# Review of a nanobody interface with Nuclear receptor 2C2-associated protein

Target, Nuclear receptor 2C2-associated protein: MTHSLVCPETVSRVSSVLNRDTRQFGKKHLFDQNEETCWNSDQGPSQWVILEFPQRIRVFQLQIQFQGGFSSRRGHLEGSQGSEALSKIVDFYPEDNNSLQTFPVPAAEVDQLKVTLEDATDFFGRVVIYHLRVLGERV

Starting nanobody, numbered sequentially along the chain: EVQLVESGGGLVQPGRSLTLSCAASGFIFIDYDMGWYRQAPGKQRELVAAIWITLTGIADSVKGRFTISRDNAKNSIYLQMNSLRPEDTALYYCAAFRAGVSESYWGQGTQVTVSS

Predicted starting complex, target first:
């Protein structure tokens, strides 16, 4: 069984939460491995998730499960180490469905990642994610 | 029992207008997004218009010609289609869906045919 590098010490932030209802729709649902809960963003032109890892990681794969109708046609992954500015790692292009999708990432050593989701399939720019997994190695 | 019943389709000449209606029952109407989809023969179904609370979205292919509206008292949505073109010929579906709820509802569709 493959495990995400996101752990309890990972600090996460998201662009928005529907109606600011963090209990029902908040960021914790990205990582709780519960098929009935999800992060719901609010409306907007783009949505993002920032992850700060307690130690350096070498990331090689991103996995995302959207709700169909609330997905993104285009996204990109950025990363950094220490106090360095974020730099682009890769673009990815999800399909609009309910499956857990896998996106290859050129191996990158980082302690911070930002996942940006653009061109939402929802006209109002909302995204819904059940699972966000970061696969790789701790360095 | 959830029902979405479309009406108002038909055969019209290019340049004319039609209004489609969708009456909903069996769920709490104001909690759901509502939308119109269409599917032409041999093509994938596409989102045409959607309404969330009072916000509306219209697909680029029909922007400026189609508008969507919602009447919560009648549990209904409408699609006003102006300046119809032959490429608008399709089966038009009403749908209800809600972010964070996996279950969505679909009507049987109403046919719109635009031809001379």
């Amino acid at each position: 069984m493959t495990h995400s590098l996101v752990c309890p010490e990972t600090v996460s932030r998201v662009s928005s939460v529907l109606n600011r209802d963090t209990r029902q729709f908040g960021k914790k649902h990205l990582f709780d491995q519960n098929e009935e809960t999800c992060w719901n963003s609010d409306q907007g032109p783009s949505q993002w998730v920032i992850l700060e890892f307690p130690q350096r990681i070498r990331v090689f794969q991103l996995q995302i499960q959207f709700q169909g109708g609330f997905s993104s046609r285009r996204g990109h992954l950025e990363g950094s180490q220490g106090s360095e500015a974020l730099s682009k790692i890769v673009d990815f292009y999800p399909e609009d469905n309910n499956s857990l999708q896998t996106f290859p990432v050129p191996a990158a050593e980082v302690d911070q990642l930002k996942v940006t989701l653009e061109d939402a399939t929802d006209f109002f720019g909302r995204v819904v994610i059940y699972h966000l997994r970061v696969l790789g190695e701790r360095v | 029992e959830v029902q979405l019943v479309e009406s108002g389709g038909g055969l019209v000449q290019p340049g004319r207008s039609l209004t489609l209606s969708c009456a909903a029952s069996g769920f709490i109407f104001i909690d759901y997004d509502m939308g119109w989809y269409r599917q032409a023969p041999g093509k994938q179904r596409e989102l045409v218009a959607a309404i969330w609370i009072t916000l509306t979205g219209i697909a680029d292919s029909v922007k400026g010609r189609f508008t969507i509206s919602r009447d919560n008292a009648k549990n209904s949505i409408y699609l006003q289609m102006n300046s119809l073109r032959p490429e608008d010929t399709a089966l038009y579906y009403c749908a209800a869906f809600r972010a964070g709820v996996s279950e969505s509802y679909w009507g049987q569709g109403t046919q719109v045919t635009v031809s001379s």

All structures and outcomes described here are computed predictions that have not been verified by measurement.

## CDR2 and the neighbouring loops

Trial 1 put isoleucine in place of the binder's Trp52, a CDR2 residue that lay against the target's Leu18, Gln43, Phe124 and Arg126. On this prediction, the mutation made binding much weaker, and Trp52 stayed. The variant could not be placed reliably on the target, probably because a compact, branched side chain cannot cover the surface that a broad indole ring does.

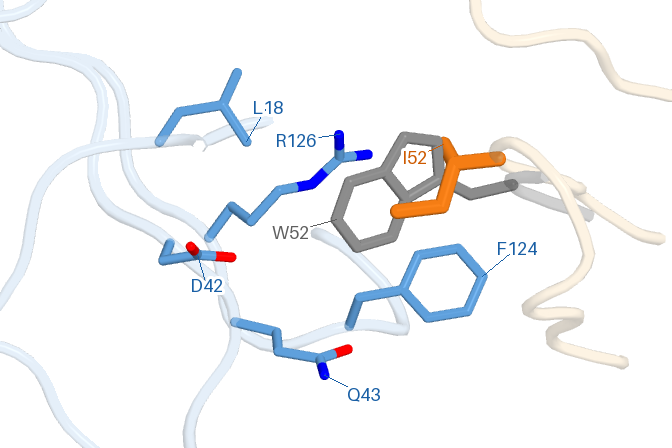
Isoleucine (orange) in place of Trp52 (gray), with target residues in blue, including Leu18, Gln43, Phe124 and Arg126. Here and below, any dashes link polar atoms that lie close in one sampled model; the text counts only contacts that most of the models share.

Trial 2 put aspartate in place of the same Trp52. In the model this appeared to compromise binding, and the parent sequence was kept. Again no dependable complex emerged. Aspartate presumably could not replace the ring's packing either, though the contacts did not show why it cost less than isoleucine.

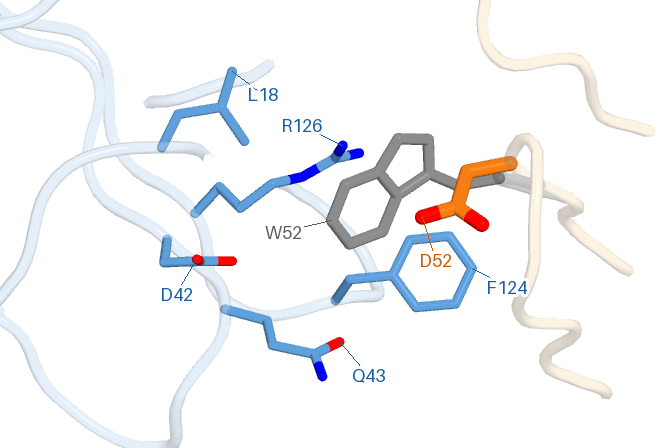
Aspartate in place of Trp52, among the target's Leu18, Asp42, Gln43, Phe124 and Arg126.

Trial 3 combined arginine in place of Ala50, leucine in place of Phe97 and serine in place of Ala99. Ala50 had touched the target's Phe123, and both CDR3 residues its Phe70. Predicted binding went down sharply, and the set was dropped. The bound arrangement was uncertain. Adding charge and polarity beside aromatic rings may have hurt, but no single mutation could be blamed.

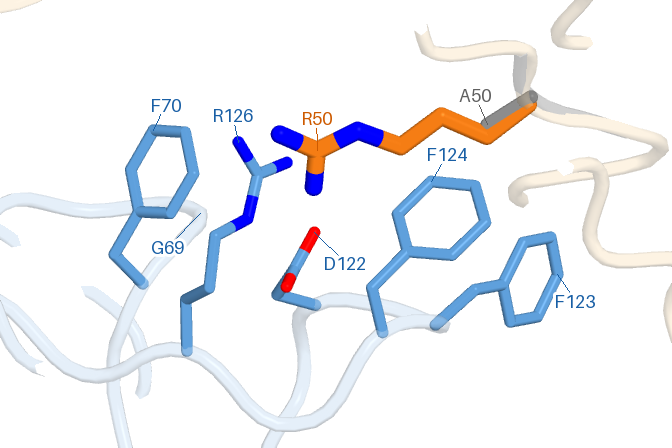
Arginine in place of Ala50, overlaid on the parent's pose near the target's Phe70, Phe123 and Phe124.

Trial 4 tested only methionine in place of Ala50, beside the target's Phe123. This made for a worse predicted binder, so alanine remained. The model found no convincing fit. Since methionine is also nonpolar, its greater size was the likelier problem.

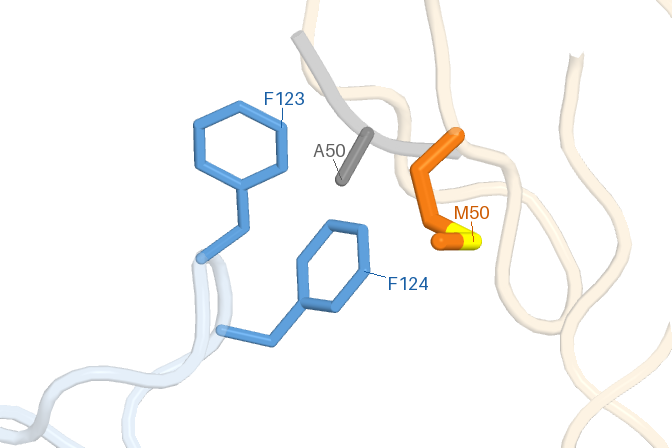
Methionine in place of Ala50, beside the target's Phe123 and Phe124.

Trial 5 introduced tryptophan in place of Asp33, leucine in place of Ile51 and tyrosine in place of Gly100. Asp33, in CDR1, had formed a salt bridge with the target's Arg126 while lying near its like-charged Asp122. Ile51 had grazed target Phe124, and the Gly100 backbone had hydrogen-bonded to target Gln67. Incorporating all three greatly reduced predicted affinity, and none was kept. No reliable complex was obtained, and either the loss of the salt bridge or the added bulk could have contributed.

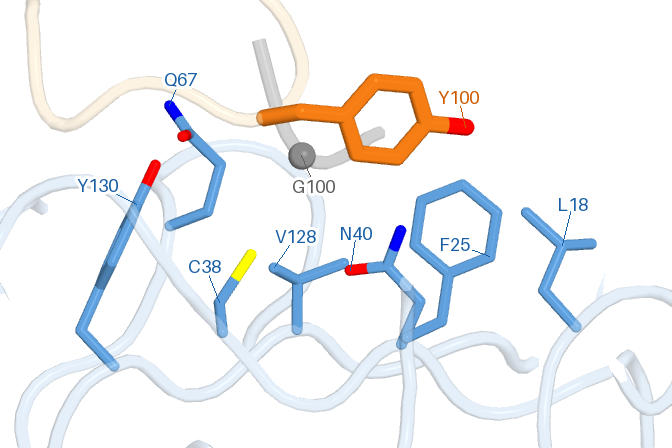
Tyrosine in place of Gly100, near the target's Phe25, Asn40, Gln67 and Tyr130.

Trial 6 put valine in place of Ile51, glutamine in place of Trp52 and methionine in place of Thr56. Unlike the extensively packed Trp52, Ile51 and Thr56 had only brushed the target's Phe124. By this prediction, the combination made binding far weaker, and the parent sequence stood. The binder had no well-defined position on the target. Removing the indole was a plausible cause, given trials 1 and 2, although the other mutations were not tested separately.

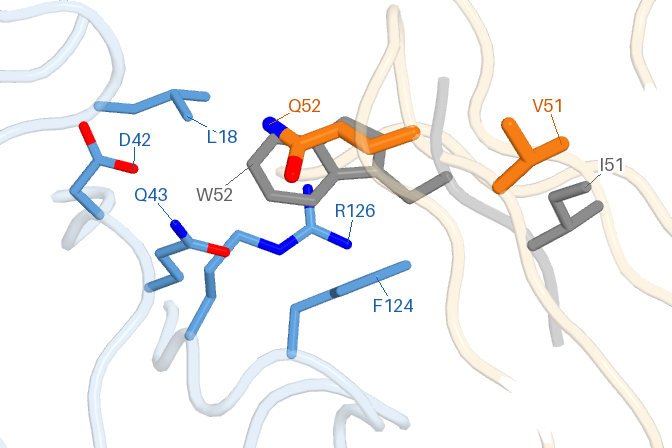
Glutamine in place of Trp52 and valine in place of Ile51, with the target's Leu18, Gln43, Phe124 and Arg126.

Trial 7 put tryptophan in place of Leu55, which rested on the target's Phe124. In the calculation this appeared to be about neutral, and leucine was retained. Tryptophan met the same Phe124 and gained no other partner, suggesting that the position had room for a larger hydrophobic group but little use for it.

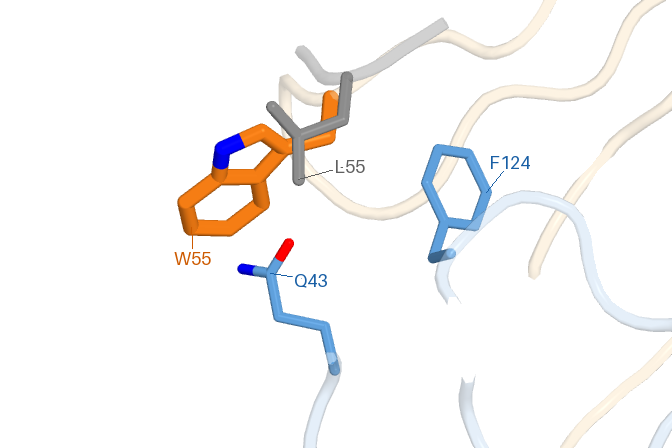
Tryptophan in place of Leu55, near the target's Gln43 and Phe124.

Trial 8 put tyrosine in place of Ile58, a CDR2 residue in marginal contact with the target's Phe123. Computed binding went up, and Tyr58 entered the parent sequence. Its contact with Phe123 was still marginal, so the contacts did not explain the gain.

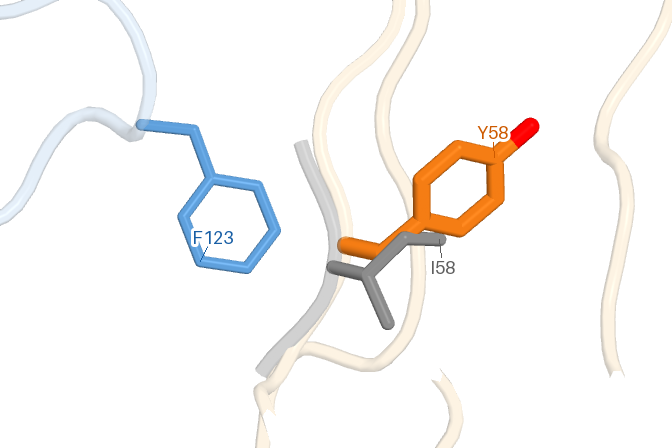
Tyrosine in place of Ile58, next to the target's Phe123.

## The CDR1 salt bridge and the CDR3 loop

Trial 9 combined lysine in place of Asp33, lysine in place of Tyr58 and serine in place of Val101. On the target, Asp33 had paired with Arg126, Tyr58 had skimmed Phe123, and the Val101 backbone had hydrogen-bonded to Gln67. Together the mutations made for a much worse binder in the model and were discarded. The variant could not be positioned with confidence. Lys33 might have suited the target's Asp122, but it would also have faced the positive Arg126, one possible reason for a loss that could not be divided among the three.

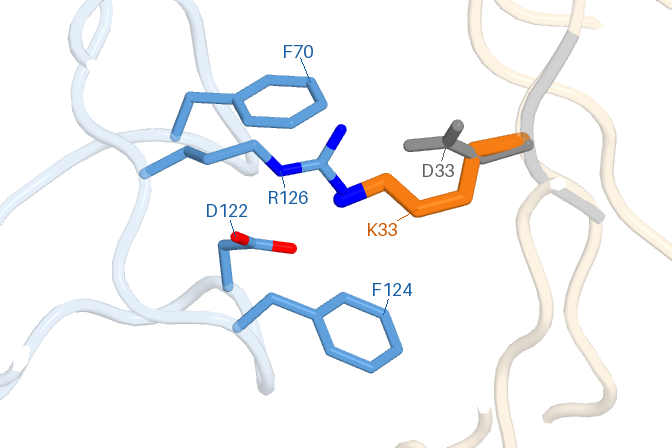
Lysine in place of Asp33, overlaid on the parent's pose near the target's Asp122 and Arg126.

Trial 10 put histidine in place of Gly100, whose main chain bonded to the target's Gln67. Incorporating it cut the expected affinity severely, and glycine stayed. No trustworthy bound structure resulted. Glycine permits close approach and backbone angles that other residues disfavor, and this loop may have depended on either property.

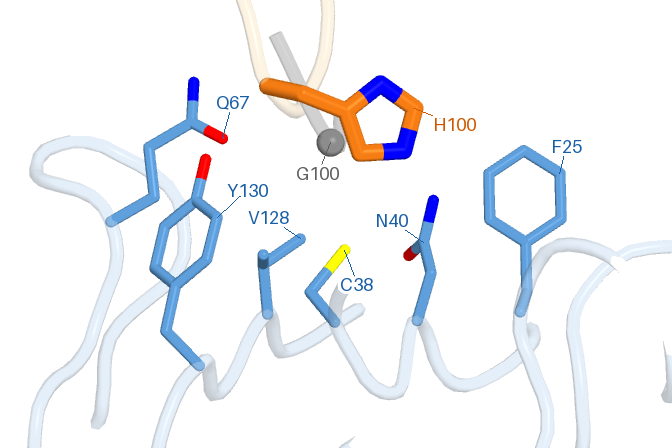
Histidine in place of Gly100, among the target's Phe25, Cys38, Asn40, Gln67 and Tyr130.

Trial 11 put lysine in place of Ser102, which only just reached the target's Gln67 and Tyr130. On this prediction, the mutation made binding stronger, and Lys102 joined Tyr58 in the parent sequence. The lysine lay against Tyr130, on a target strand, and the binder's Gly100 gained a backbone hydrogen bond to that tyrosine. The long aliphatic part of lysine probably supplied packing that serine could not, and may have helped seat the loop.

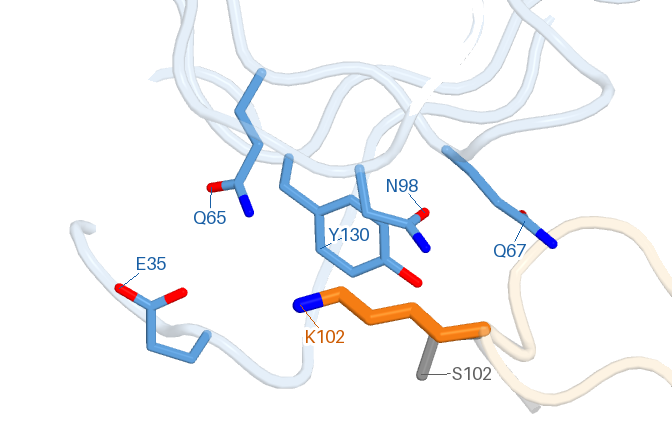
Lysine in place of Ser102, with the target's Glu35, Gln65, Gln67 and Tyr130.

## CDR2 and CDR3 at the target's aromatic residues

Trial 12 put valine in place of Gly57, which lightly touched the target's Phe123 and Phe124. According to the model this appeared to compromise binding, and it was not adopted. Valine packed against both rings, while the binder's Ala50 lost its contact with Phe123. Branching close to the backbone may have fitted poorly, but the contacts alone did not settle the cause.

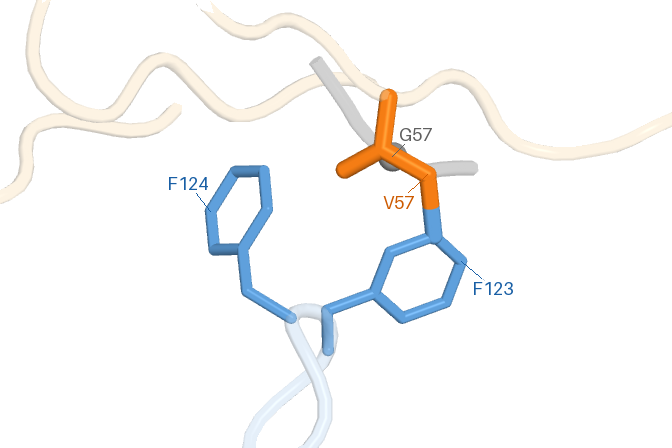
Valine in place of Gly57, beside the target's Phe123 and Phe124.

Trial 13 put tyrosine in place of Gly100, whose backbone now bonded to both Gln67 and Tyr130 of the target. Modelled binding went down steeply, leaving the parent sequence unchanged. Tyrosine kept those bonds and added packing against the target's Phe25, so the contacts did not account for the loss. As with histidine, crowding or backbone strain was a reasonable inference.

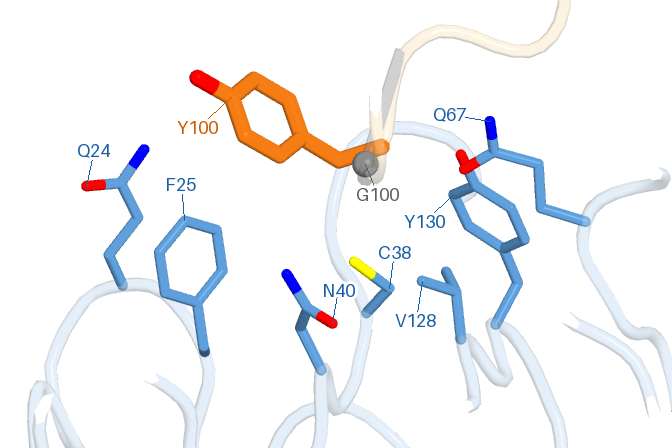
Tyrosine in place of Gly100, with the target's Gln24, Phe25, Gln67 and Tyr130.

Trial 14 combined valine in place of Ile51, glutamate in place of Gly57 and leucine in place of Phe97. On the target, Ile51 had grazed Phe124, Gly57 had grazed both Phe123 and Phe124, and Phe97 had rested on Phe70. The set made for a better predicted binder, and all three mutations were carried forward.

Val51 and Leu97 kept their predecessors' contacts, while Glu57 packed against Phe123 and Phe124, perhaps through its methylene groups. The binder's Ala50 again lost Phe123, so that loss alone was unlikely to explain trial 12. No mutation could take individual credit. Val51 and Leu97 had both appeared in rejected combinations, a reminder that a poor set does not rule out each of its members.

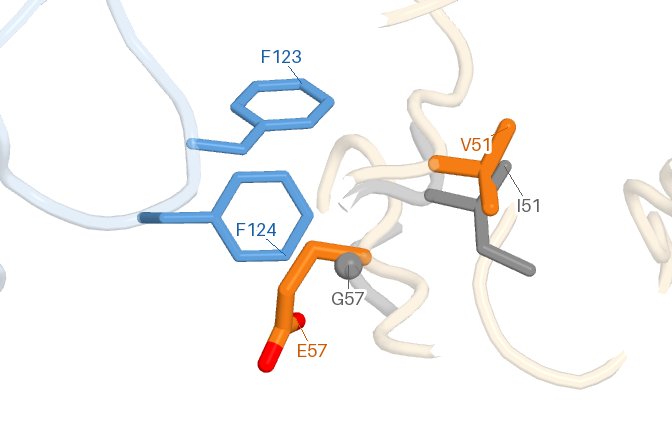
Glutamate in place of Gly57 and valine in place of Ile51, beside the target's Phe123 and Phe124.

Trial 15 put tyrosine in place of Gly100 in this updated parent sequence, where the glycine still bonded to the target's Gln67 and Tyr130. Incorporating it reduced predicted affinity by a wide margin, and glycine was retained. Tyrosine again preserved the backbone bonds and reached target Phe25, suggesting a cost within the loop that the mutations elsewhere had not relieved.

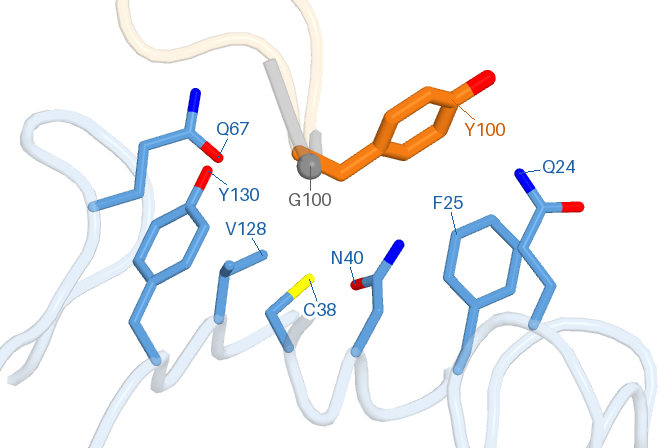
Tyrosine in place of Gly100, near the target's Phe25, Gln67, Val128 and Tyr130.

## The whole interface

The best design came from trial 14: EVQLVESGGGLVQPGRSLTLSCAASGFIFIDYDMGWYRQAPGKQRELVAAVWITLTEYADSVKGRFTISRDNAKNSIYLQMNSLRPEDTALYYCAALRAGVKESYWGQGTQVTVSS

It differed from the start at Val51, Glu57, Tyr58, Leu97 and Lys102, and was predicted to be a far better binder, with moderate confidence in the modelled interface.

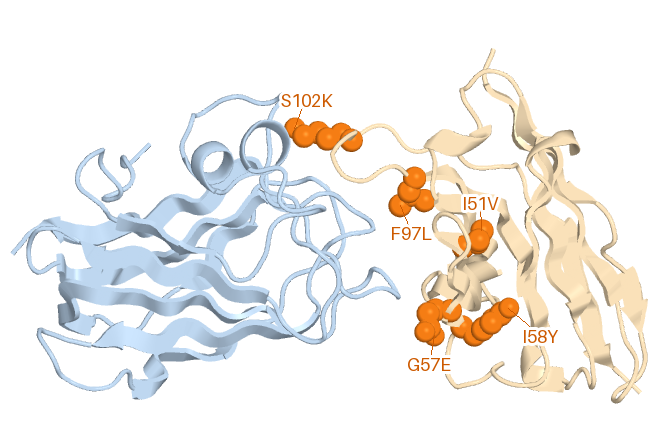
The final complex, with the target in pale blue, the binder in pale orange and side chains that differ from the start as orange spheres.

The predictions favored a binder that covered the target's Phe123 and Phe124 with framework Leu47 and a closely fitted CDR2. That meant a broad aromatic ring at Trp52, a small side chain at Ala50, which finally lay against Phe124, and a hydrophobic one at position 55. Tyrosine was preferred to isoleucine at 58, while Glu57 was supported only alongside Val51 and Leu97. The acidic Asp33 paired with the target's Arg126, though it was never varied alone.

In CDR3, the favored design set nonpolar Leu97 and Ala99 against the target's Phe70 and used the backbone of Arg98, Gly100 and Val101 to bond to its Gln67. The long, positive Lys102 lay against target Tyr130 and, in the final complex, formed a salt bridge with target Glu35. The predictions argued against replacing the binder's Trp52, enlarging Ala50, using valine at 57 or putting a ring in place of Gly100, even where the new side chain added contacts.